# Designing a minibinder against an isochorismatase

This site poses a problem of charge and water. Its loops carry many acidic side chains, with hydrophobic residues nearby, and a binder must repay the cost of stripping water from any charged group it covers. The target is a vibriobactin-specific isochorismatase from Planctomycetota, possibly a single domain of it.

Target sequence: MPHANMLEADLTALVVIDVQEKMLSAISSSTPDALVARMAVLVKTARLLDVPVIFTEQYPRGLGSTDAGLVETLAGATGPLEKTTCSCWRDEGFRAALQATEREHVILCGVETHVCIQQTALDLLRVDYVPFVPADAVGSRRPVDYQTALDRMRSAGVVVSTVESLMFELIERCDHPRFKEFLKLVK

Starting binder, a helical protein of 90 residues: DELREKYELMKEAARRRDVRKVIETARFAVKQILRMHKEMSPEDKKAFRSINRRYRESIENGDPEELFRAAEEALELALEAREKIRRARQ

The predicted pose of the binder on its target:
């Protein structure tokens, strides 16, 4: 029985996908600011726990750069990795960067849930990664695309979760040396 | 010994060209390696990176012969690393 669907910080990489202002302005779920805030919390947690962070930009010449609200939080991460594919895995630069992390659990956050997120998650499953998608850190222009993509990913074996659930799996224990700092991130 | 059993199952599956079963046994080996990862030598960690890269590439490229080789090497590494760790604990 697969109860190995819990994160371990030493096995985890975080991938932040295409969080570009022009793409965020079209999201119709919660406000773009709320979505970016959840992603920022996740990135700060990853950095606190030495989880490698990779971020991508879709065709930034046409779609602009990563949202200003996230850029400072992403300082020191690997990226931006520019791509024109929907699935990050189909970009050679991304494949090399992810494999260099030597990680097996991959958290995917960003936009759009039913396009780059879903296609990346399904490709990662195919090549034997364990993808995790926090539902509150992904978004789509239309609710039906968002919900259908989460349902499809869950049925395929992607671990659909939330930012807070994943944060607590990463810290694991309340006597972790960084637990006090971790609690400042929980909201 | 479940790891040795998986190794034998992998060899039989490879002879039958049962790609799905070979993948299942390779997944088991990778899980065992990840459990041991912190205690593995730098050389065994390097071997794992190489094997895992080739394993994933073989799936991407649809290359069953390379898949079978990478799966066998993963299971061998898991067995060897486990033995080294057991000796170091004694």
């Amino acid at each position: 029985m697969p109860h190995a669907n819990m994160l371990e910080a030493d096995l985890t990489a975080l991938v932040v996908i295409d969080v570009q202002e022009k793409m965020l302005s079209a999201i119709s779920s919660s406000t773009p600011d709320a979505l970016v805030a959840r992603m920022a919390v996740l990135v700060k947690t990853a950095r606190l726990l030495d989880v490698p962070v990779i971020f991508t930009e879709q065709y930034p010449r046409g779609l602009g750069s990563t949202d200003a609200g996230l850029v400072e939080t992403l300082a020191g991460a690997t990226g931006p990795l520019e791509k024109t594919t929907c699935s990050c895995w189909r970009d050679e630069g991304f494949r090399a960067a992810l494999q260099a992390t030597e990680r097996e659990h991959v958290i995917l956050c960003g936009v759009e849930t039913h396009v780059c997120i879903q296609q990346t998650a399904l490709d990662l499953l195919r090549v034997d990664y364990v993808p995790f998608v926090p539902a509150d850190a992904v978004g789509s222009r239309r609710p039906v695309d968002y919900q259908t993509a989460l349902d499809r990913m869950r049925s395929a074996g992607v671990v659909v979760s939330t930012v807070e659930s994943l944060m607590f799996e990463l810290i694991e224990r309340c006597d972790h040396p960084r637990f006090k700092e971790f609690l400042k991130l929980v909201k | 010994d479940e790891l040795r059993e998986k190794y034998e199952l992998m060899k039989e599956a490879a002879r039958r060209r049962d790609v799905r079963k070979v993948i299942e046994t390779a997944r088991f080996a990778v899980k065992q390696i990840l459990r041991m990862h912190k205690e593995m030598s730098p050389e065994d960690k390097k071997a794992f990176r190489s094997i895992n890269r080739r394993y994933r590439e073989s799936i991407e490229n649809g290359d069953p012969e390379e898949l079978f080789r990478a799966a066998e090497e993963a299971l061998e590494l898991a067995l060897e690393a486990r033995e080294k760790i057991r000796r170091a604990r004694q």

Every structure and binding outcome here comes from computation, with no experimental measurement behind it. Each mutant is compared with the parent sequence, meaning the best design so far, and all swaps are in the binder. At the start, binder helices 2 and 3 face the target, with R27 pairing with target D128 and R56 with target E104.

Mutant 1. Adding V30H+Y55N+R56L to the binder should make binding weaker. V30 has no steady contact, but Y55 hydrogen-bonds to target D128, and R56 both pairs with target E104 and hydrogen-bonds to the backbone of V127 and D128. Leucine can make none of these polar bonds, which may matter, but the model cannot place this triple mutant reliably. The parent stays.

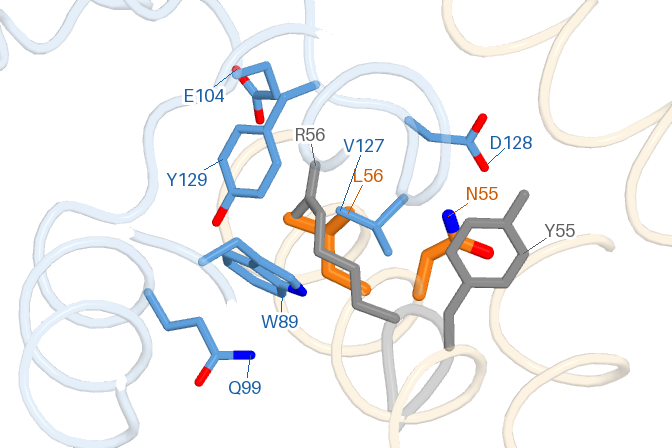
R56L and Y55N near target E104, V127 and D128, with old side chains gray, new ones orange and target residues blue. Here and below, any dashes link polar atoms that lie close in one sampled model; the text goes by what most predictions agree on, which may be fewer bonds.

Mutant 2. According to the structural model, V30M increases binding to the target. Neither side chain at this helix 2 position makes a steady contact, so direct contacts do not explain the gain. The binder shifts: its H37 and F48 now reach target E102, while N52 and R56 lose their bonds to target E104. V30M is carried forward.

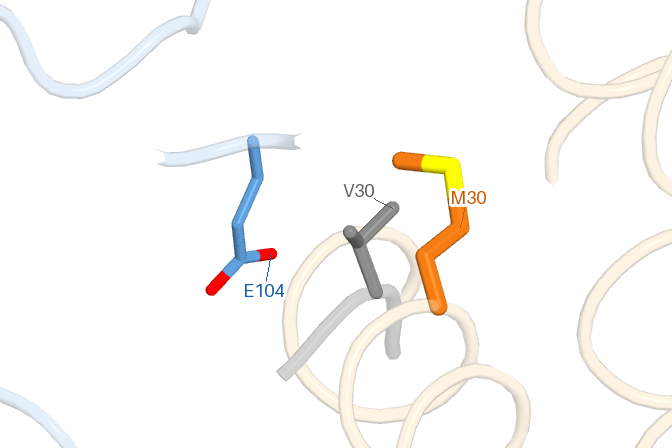
V30M shown with target E104.

Mutant 3. Predicted binding after L34W+R35M is worse than that of the parent sequence. On helix 2, L34 rests against target L11, and tryptophan touches both L11 and E104. Position 35 has no steady contact either way. Binder H37 and F48 lose target E102, so the bulky ring may be disturbing the fit. Neither swap is kept.

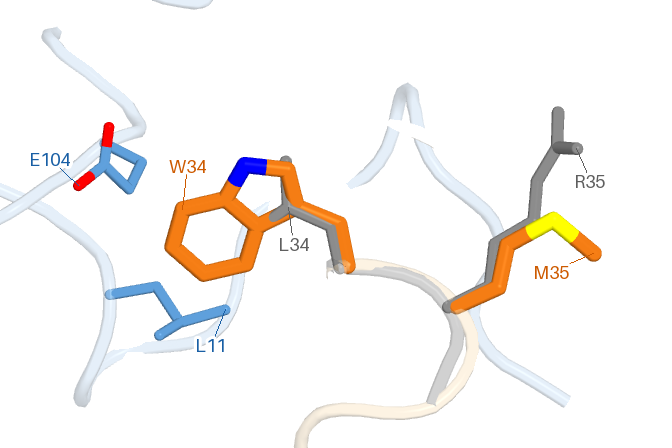
L34W and R35M with target L11 and E104, the old binder laid onto the new pose.

Mutant 4. The binder bearing K38E+R53T+R56A is expected to engage the target far less tightly than the parent does. In the parent, K38 grazes target D10, R53 lies against Q99, and R56 bonds to the backbone of V127 and D128. The mutant has no dependable pose. Removing three positive charges and adding a negative one plausibly suits this acidic surface poorly, and the parent stands.

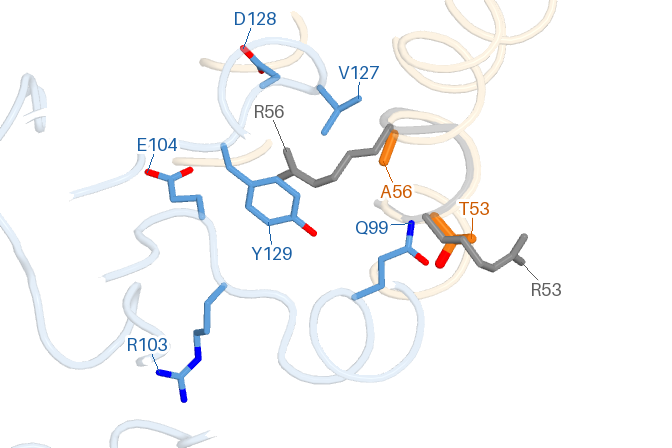
R56A and R53T laid onto the earlier pose, near target Q99, V127 and D128.

Mutant 5. Put simply, R27E+R56Q is predicted to make this binder stick far less tightly. R27 on helix 2 forms a salt bridge with target D128, where glutamate would bring a like charge. Glutamine at 56 can still donate hydrogen bonds but is shorter than arginine and neutral. No convincing complex emerges, either swap could be responsible, and both are dropped.

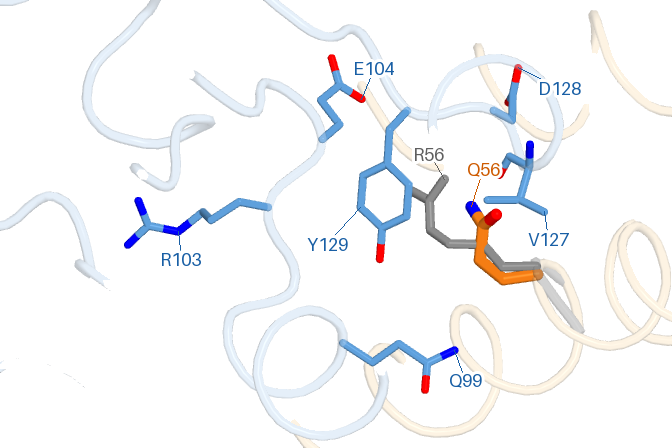
R56Q laid onto the earlier pose, near target V127, D128 and Y129.

Mutant 6. K31Q+L34Q+H37F, when placed in the parent sequence, shifts modelled binding unfavorably. All three lie on helix 2. Position 31 loses a faint contact with target E104, and position 34 trades packing on L11 for glancing contacts with A4, E8 and H105. Phenylalanine at 37 leans on target D10 and L11 but cannot replace histidine's hydrogen bond to E102. The new packing apparently fails to cover the losses, so the parent stays.

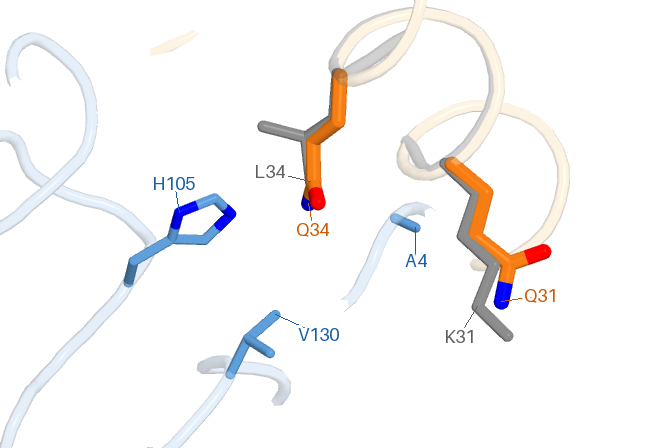
L34Q and K31Q with target A4, H105 and V130, the old binder laid onto the new pose.

Mutant 7. Adding F48R+N52D should weaken binding. On helix 3, position 48 exchanges packing on target E102 for a salt bridge with E104. However, position 52, which only brushed E102, now puts a negative charge beside that same E104, and binder H37 loses its bond to E102. Repulsion may outweigh the new ion pair. The swaps are discarded.

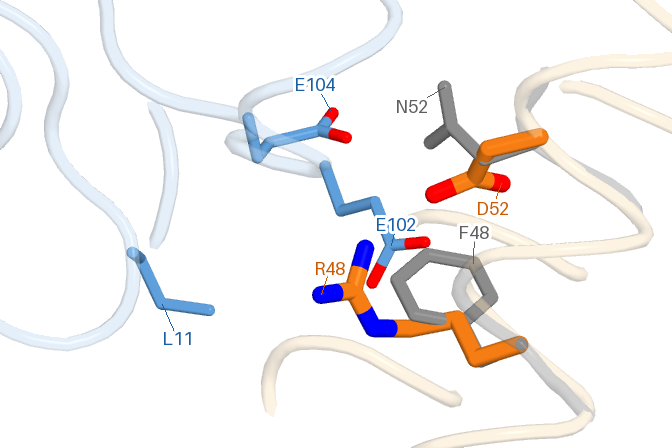
F48R and N52D with target L11, E102 and E104, the old binder laid onto the new pose.

Mutant 8. According to the structural model, M10R+L34R+N52A greatly increases binding. Position 10 on helix 1 makes no steady contact, and A52 only grazes target E104. Position 34 leaves target L11, and its arginine bridges E104 and D128, hydrogen-bonds to the D128 backbone and packs against V130. The binder shifts, its K38 gaining a salt bridge to target E172 as R27 loses its own to D128. R34 is the likeliest contributor, although the swaps arrive together. All three enter the parent sequence.

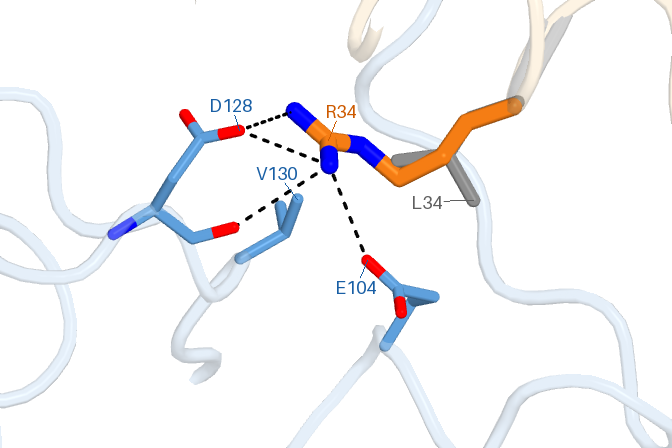
L34R with target E104, D128 and V130, the old binder laid onto the new pose.

Mutant 9. Computed binding after R27L+R34K+R56G is far worse than that of the parent. These arginines hydrogen-bond to the target backbone at R126, V127 and D128, and R34 and R56 also pair with target acids. Lysine keeps the charge but lacks arginine's broad, flat bonding group, while leucine and glycine offer neither. The model finds no reliable arrangement, leaving the cost of each swap unknown. The parent stays.

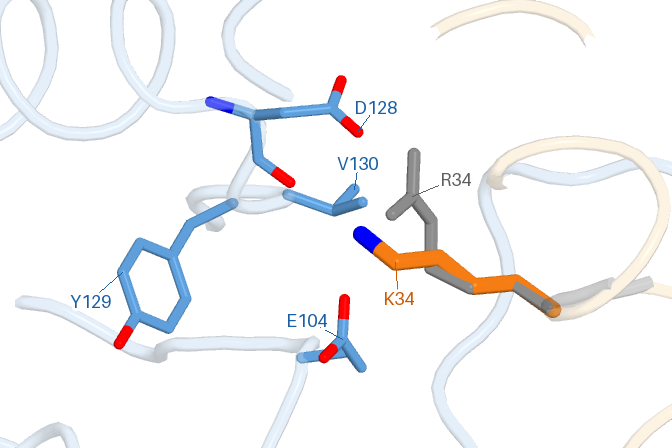
R34K laid onto the earlier pose, near target E104, D128 and V130.

Mutant 10. The binder bearing K31N+Y55F is predicted to engage the target more tightly than the parent does. K31 packs against target A4, whereas asparagine only skims P2, N5 and V130. On helix 3, phenylalanine rests on target D128 as tyrosine did, suggesting that the hydroxyl is dispensable in this pose. Binder R27 regains its salt bridge with D128, which may account for the improvement. Both swaps are carried forward.

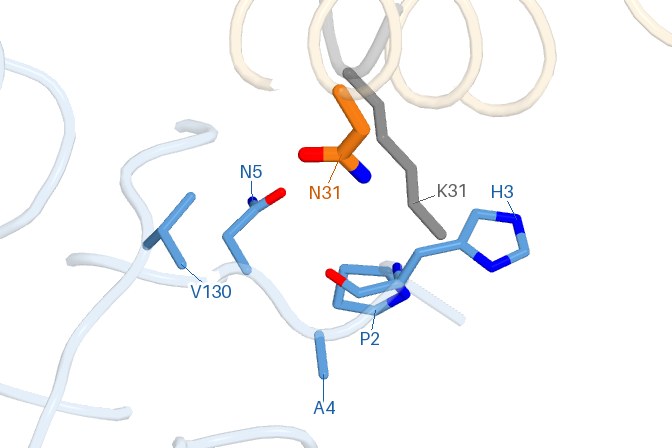
K31N beside target P2, A4, N5 and V130.

Mutant 11. Put simply, R56F should make this binder stick far less tightly. R56 pairs with target E104, bonds to the backbone of V127 and D128, and packs against V127 and Y129. Phenylalanine could offer packing but none of the polar bonds, and no credible pose remains. This lone swap points to R56 as an anchor, consistent with the results for leucine, alanine, glutamine and glycine. The parent keeps arginine.

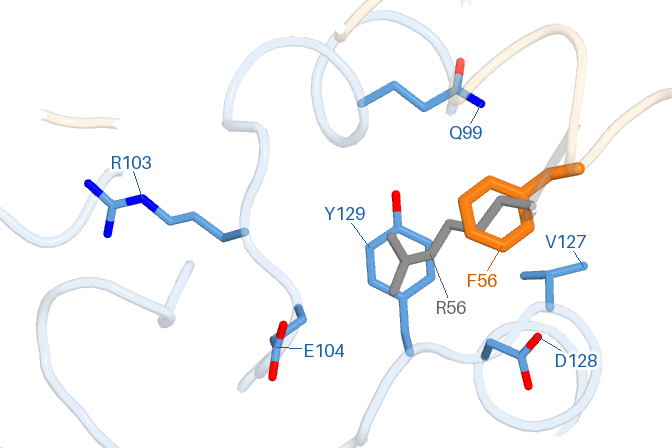
R56F near target E104, V127, D128 and Y129.

Mutant 12. R49K+E60Q, when placed in the parent sequence, shifts predicted binding sharply for the worse. On helix 3, R49 pairs with target E102, while E60 pairs with target R126 and hydrogen-bonds to W89. In the mutant the binder moves, putting K49 with target D128 and Q60 with N5. These swaps look conservative, but the original pairs may be what keeps the helix in register. Neither is kept.

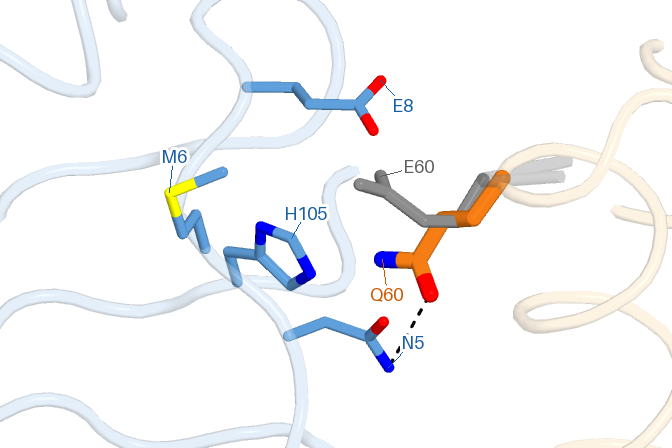
E60Q with target N5, M6, E8 and H105, the old binder laid onto the new pose.

Mutant 13. Adding R89S should make binding about the same. This binder position is on helix 4, where neither arginine nor serine steadily touches the target, so its charge seems to matter little. The parent is unchanged.

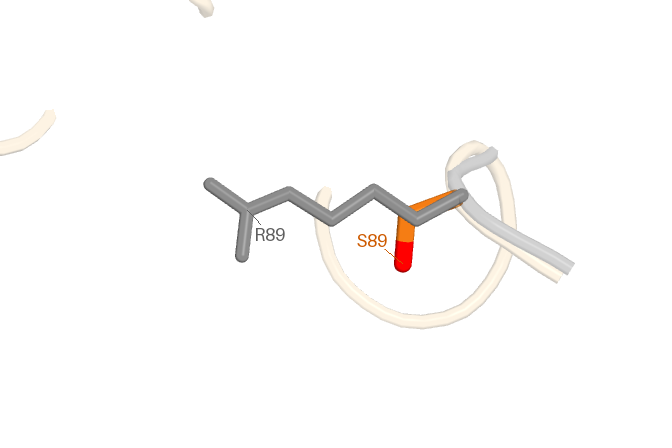
R89S, with no target residue close enough to draw.

Mutant 14. According to the structural model, E80K leaves binding essentially unaffected. This helix 4 position also lacks steady contacts before and after. Binder R27 picks up a hydrogen bond to the backbone of target L125 without evident benefit. Extra positive charge away from the interface seems not to help, and the parent stays.

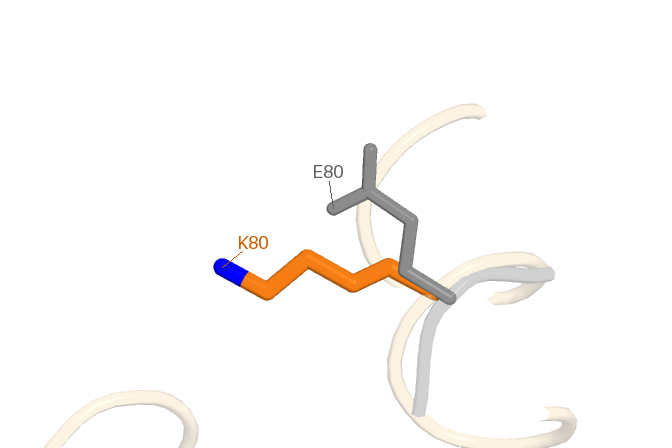
E80K, with no target residue close enough to draw.

Mutant 15. Predicted binding after R34G is far worse than that of the parent. Glycine removes the side chain spanning target E104 and D128, and the model can no longer settle on a complex. Glycine also tends to destabilize helices, so lost contacts may not be the only cause. R34 is retained.

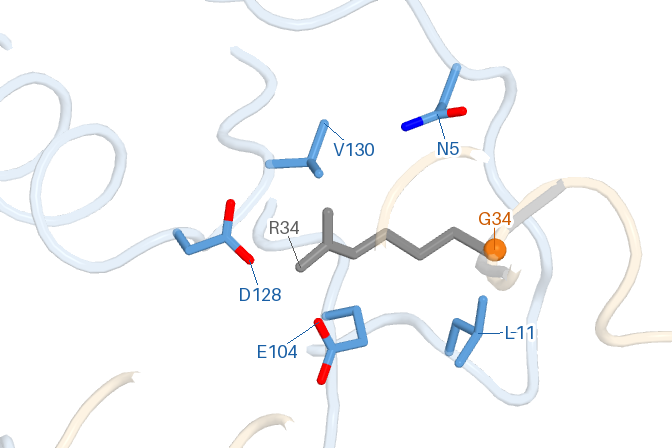
R34G laid onto the earlier pose, near target E104, D128 and V130.

Mutant 16. The binder bearing R34L is expected to engage the target far less tightly than the parent does. Leucine, the starting residue here, packs on target L11 and E104 but forms no salt bridges. Binder I59 also loses target V127, and E60 loses W89 and R126. Because leucine suits helices well, this result points to arginine's polar bonds as the important feature and supports its role in mutant 8. The parent stays.

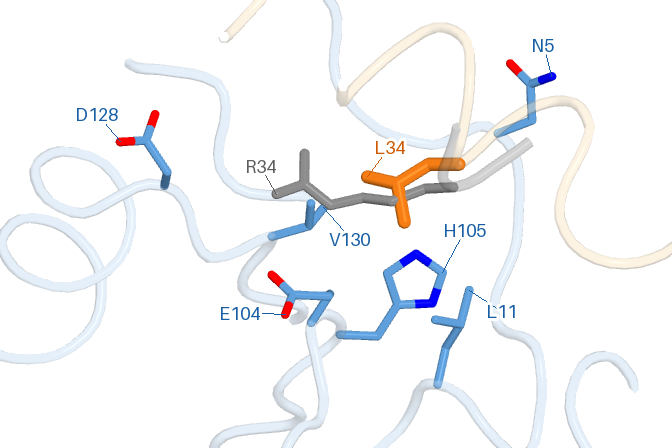
R34L with target L11, E104, D128 and V130.

The best design overall is mutant 10, which carries M10R+V30M+K31N+L34R+N52A+Y55F. Its modelled interface is confident, and it is predicted to bind far better than the starting design.

Final sequence: DELREKYELRKEAARRRDVRKVIETARFAMNQIRRMHKEMSPEDKKAFRSIARRFRESIENGDPEELFRAAEEALELALEAREKIRRARQ

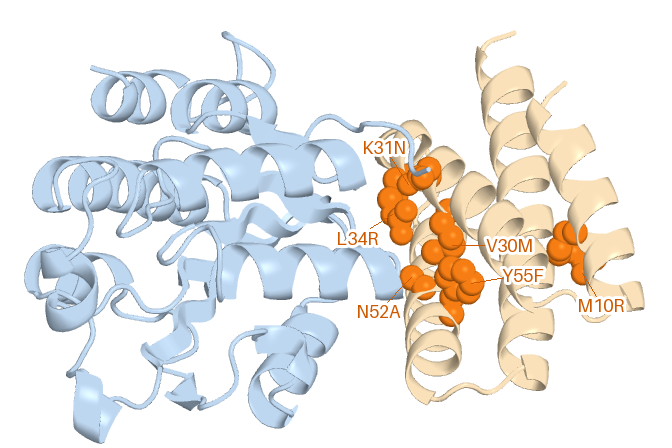
The final complex, with the target pale blue, the binder pale orange and side chains that differ from the start as orange spheres.

The predictions favor arginine at binder positions 34 and 56, where it can pair with target acids and hydrogen-bond to the backbone around D128. R34 spans target E104 and D128, while R56 reaches E104 and lies against V127 and Y129. Single swaps support both.

The surrounding contacts are less individually tested. The favored design matches charges, placing binder R27 with target D128, K38 with E172, R49 with E102 and E60 with R126. Binder H37 hydrogen-bonds to target E8, and the hydrophobic F48, F55 and I59 pack against target E104, D128 and V127, respectively. Methionine is preferred to valine at binder position 30, for reasons the contacts leave unclear.

The predictions argue against replacing either central arginine with a small or hydrophobic residue. With less certainty, they also disfavor acids facing target E104 or D128 and changes to the R49 and E60 pairings. The charge changes tried on helix 4 make little computed difference.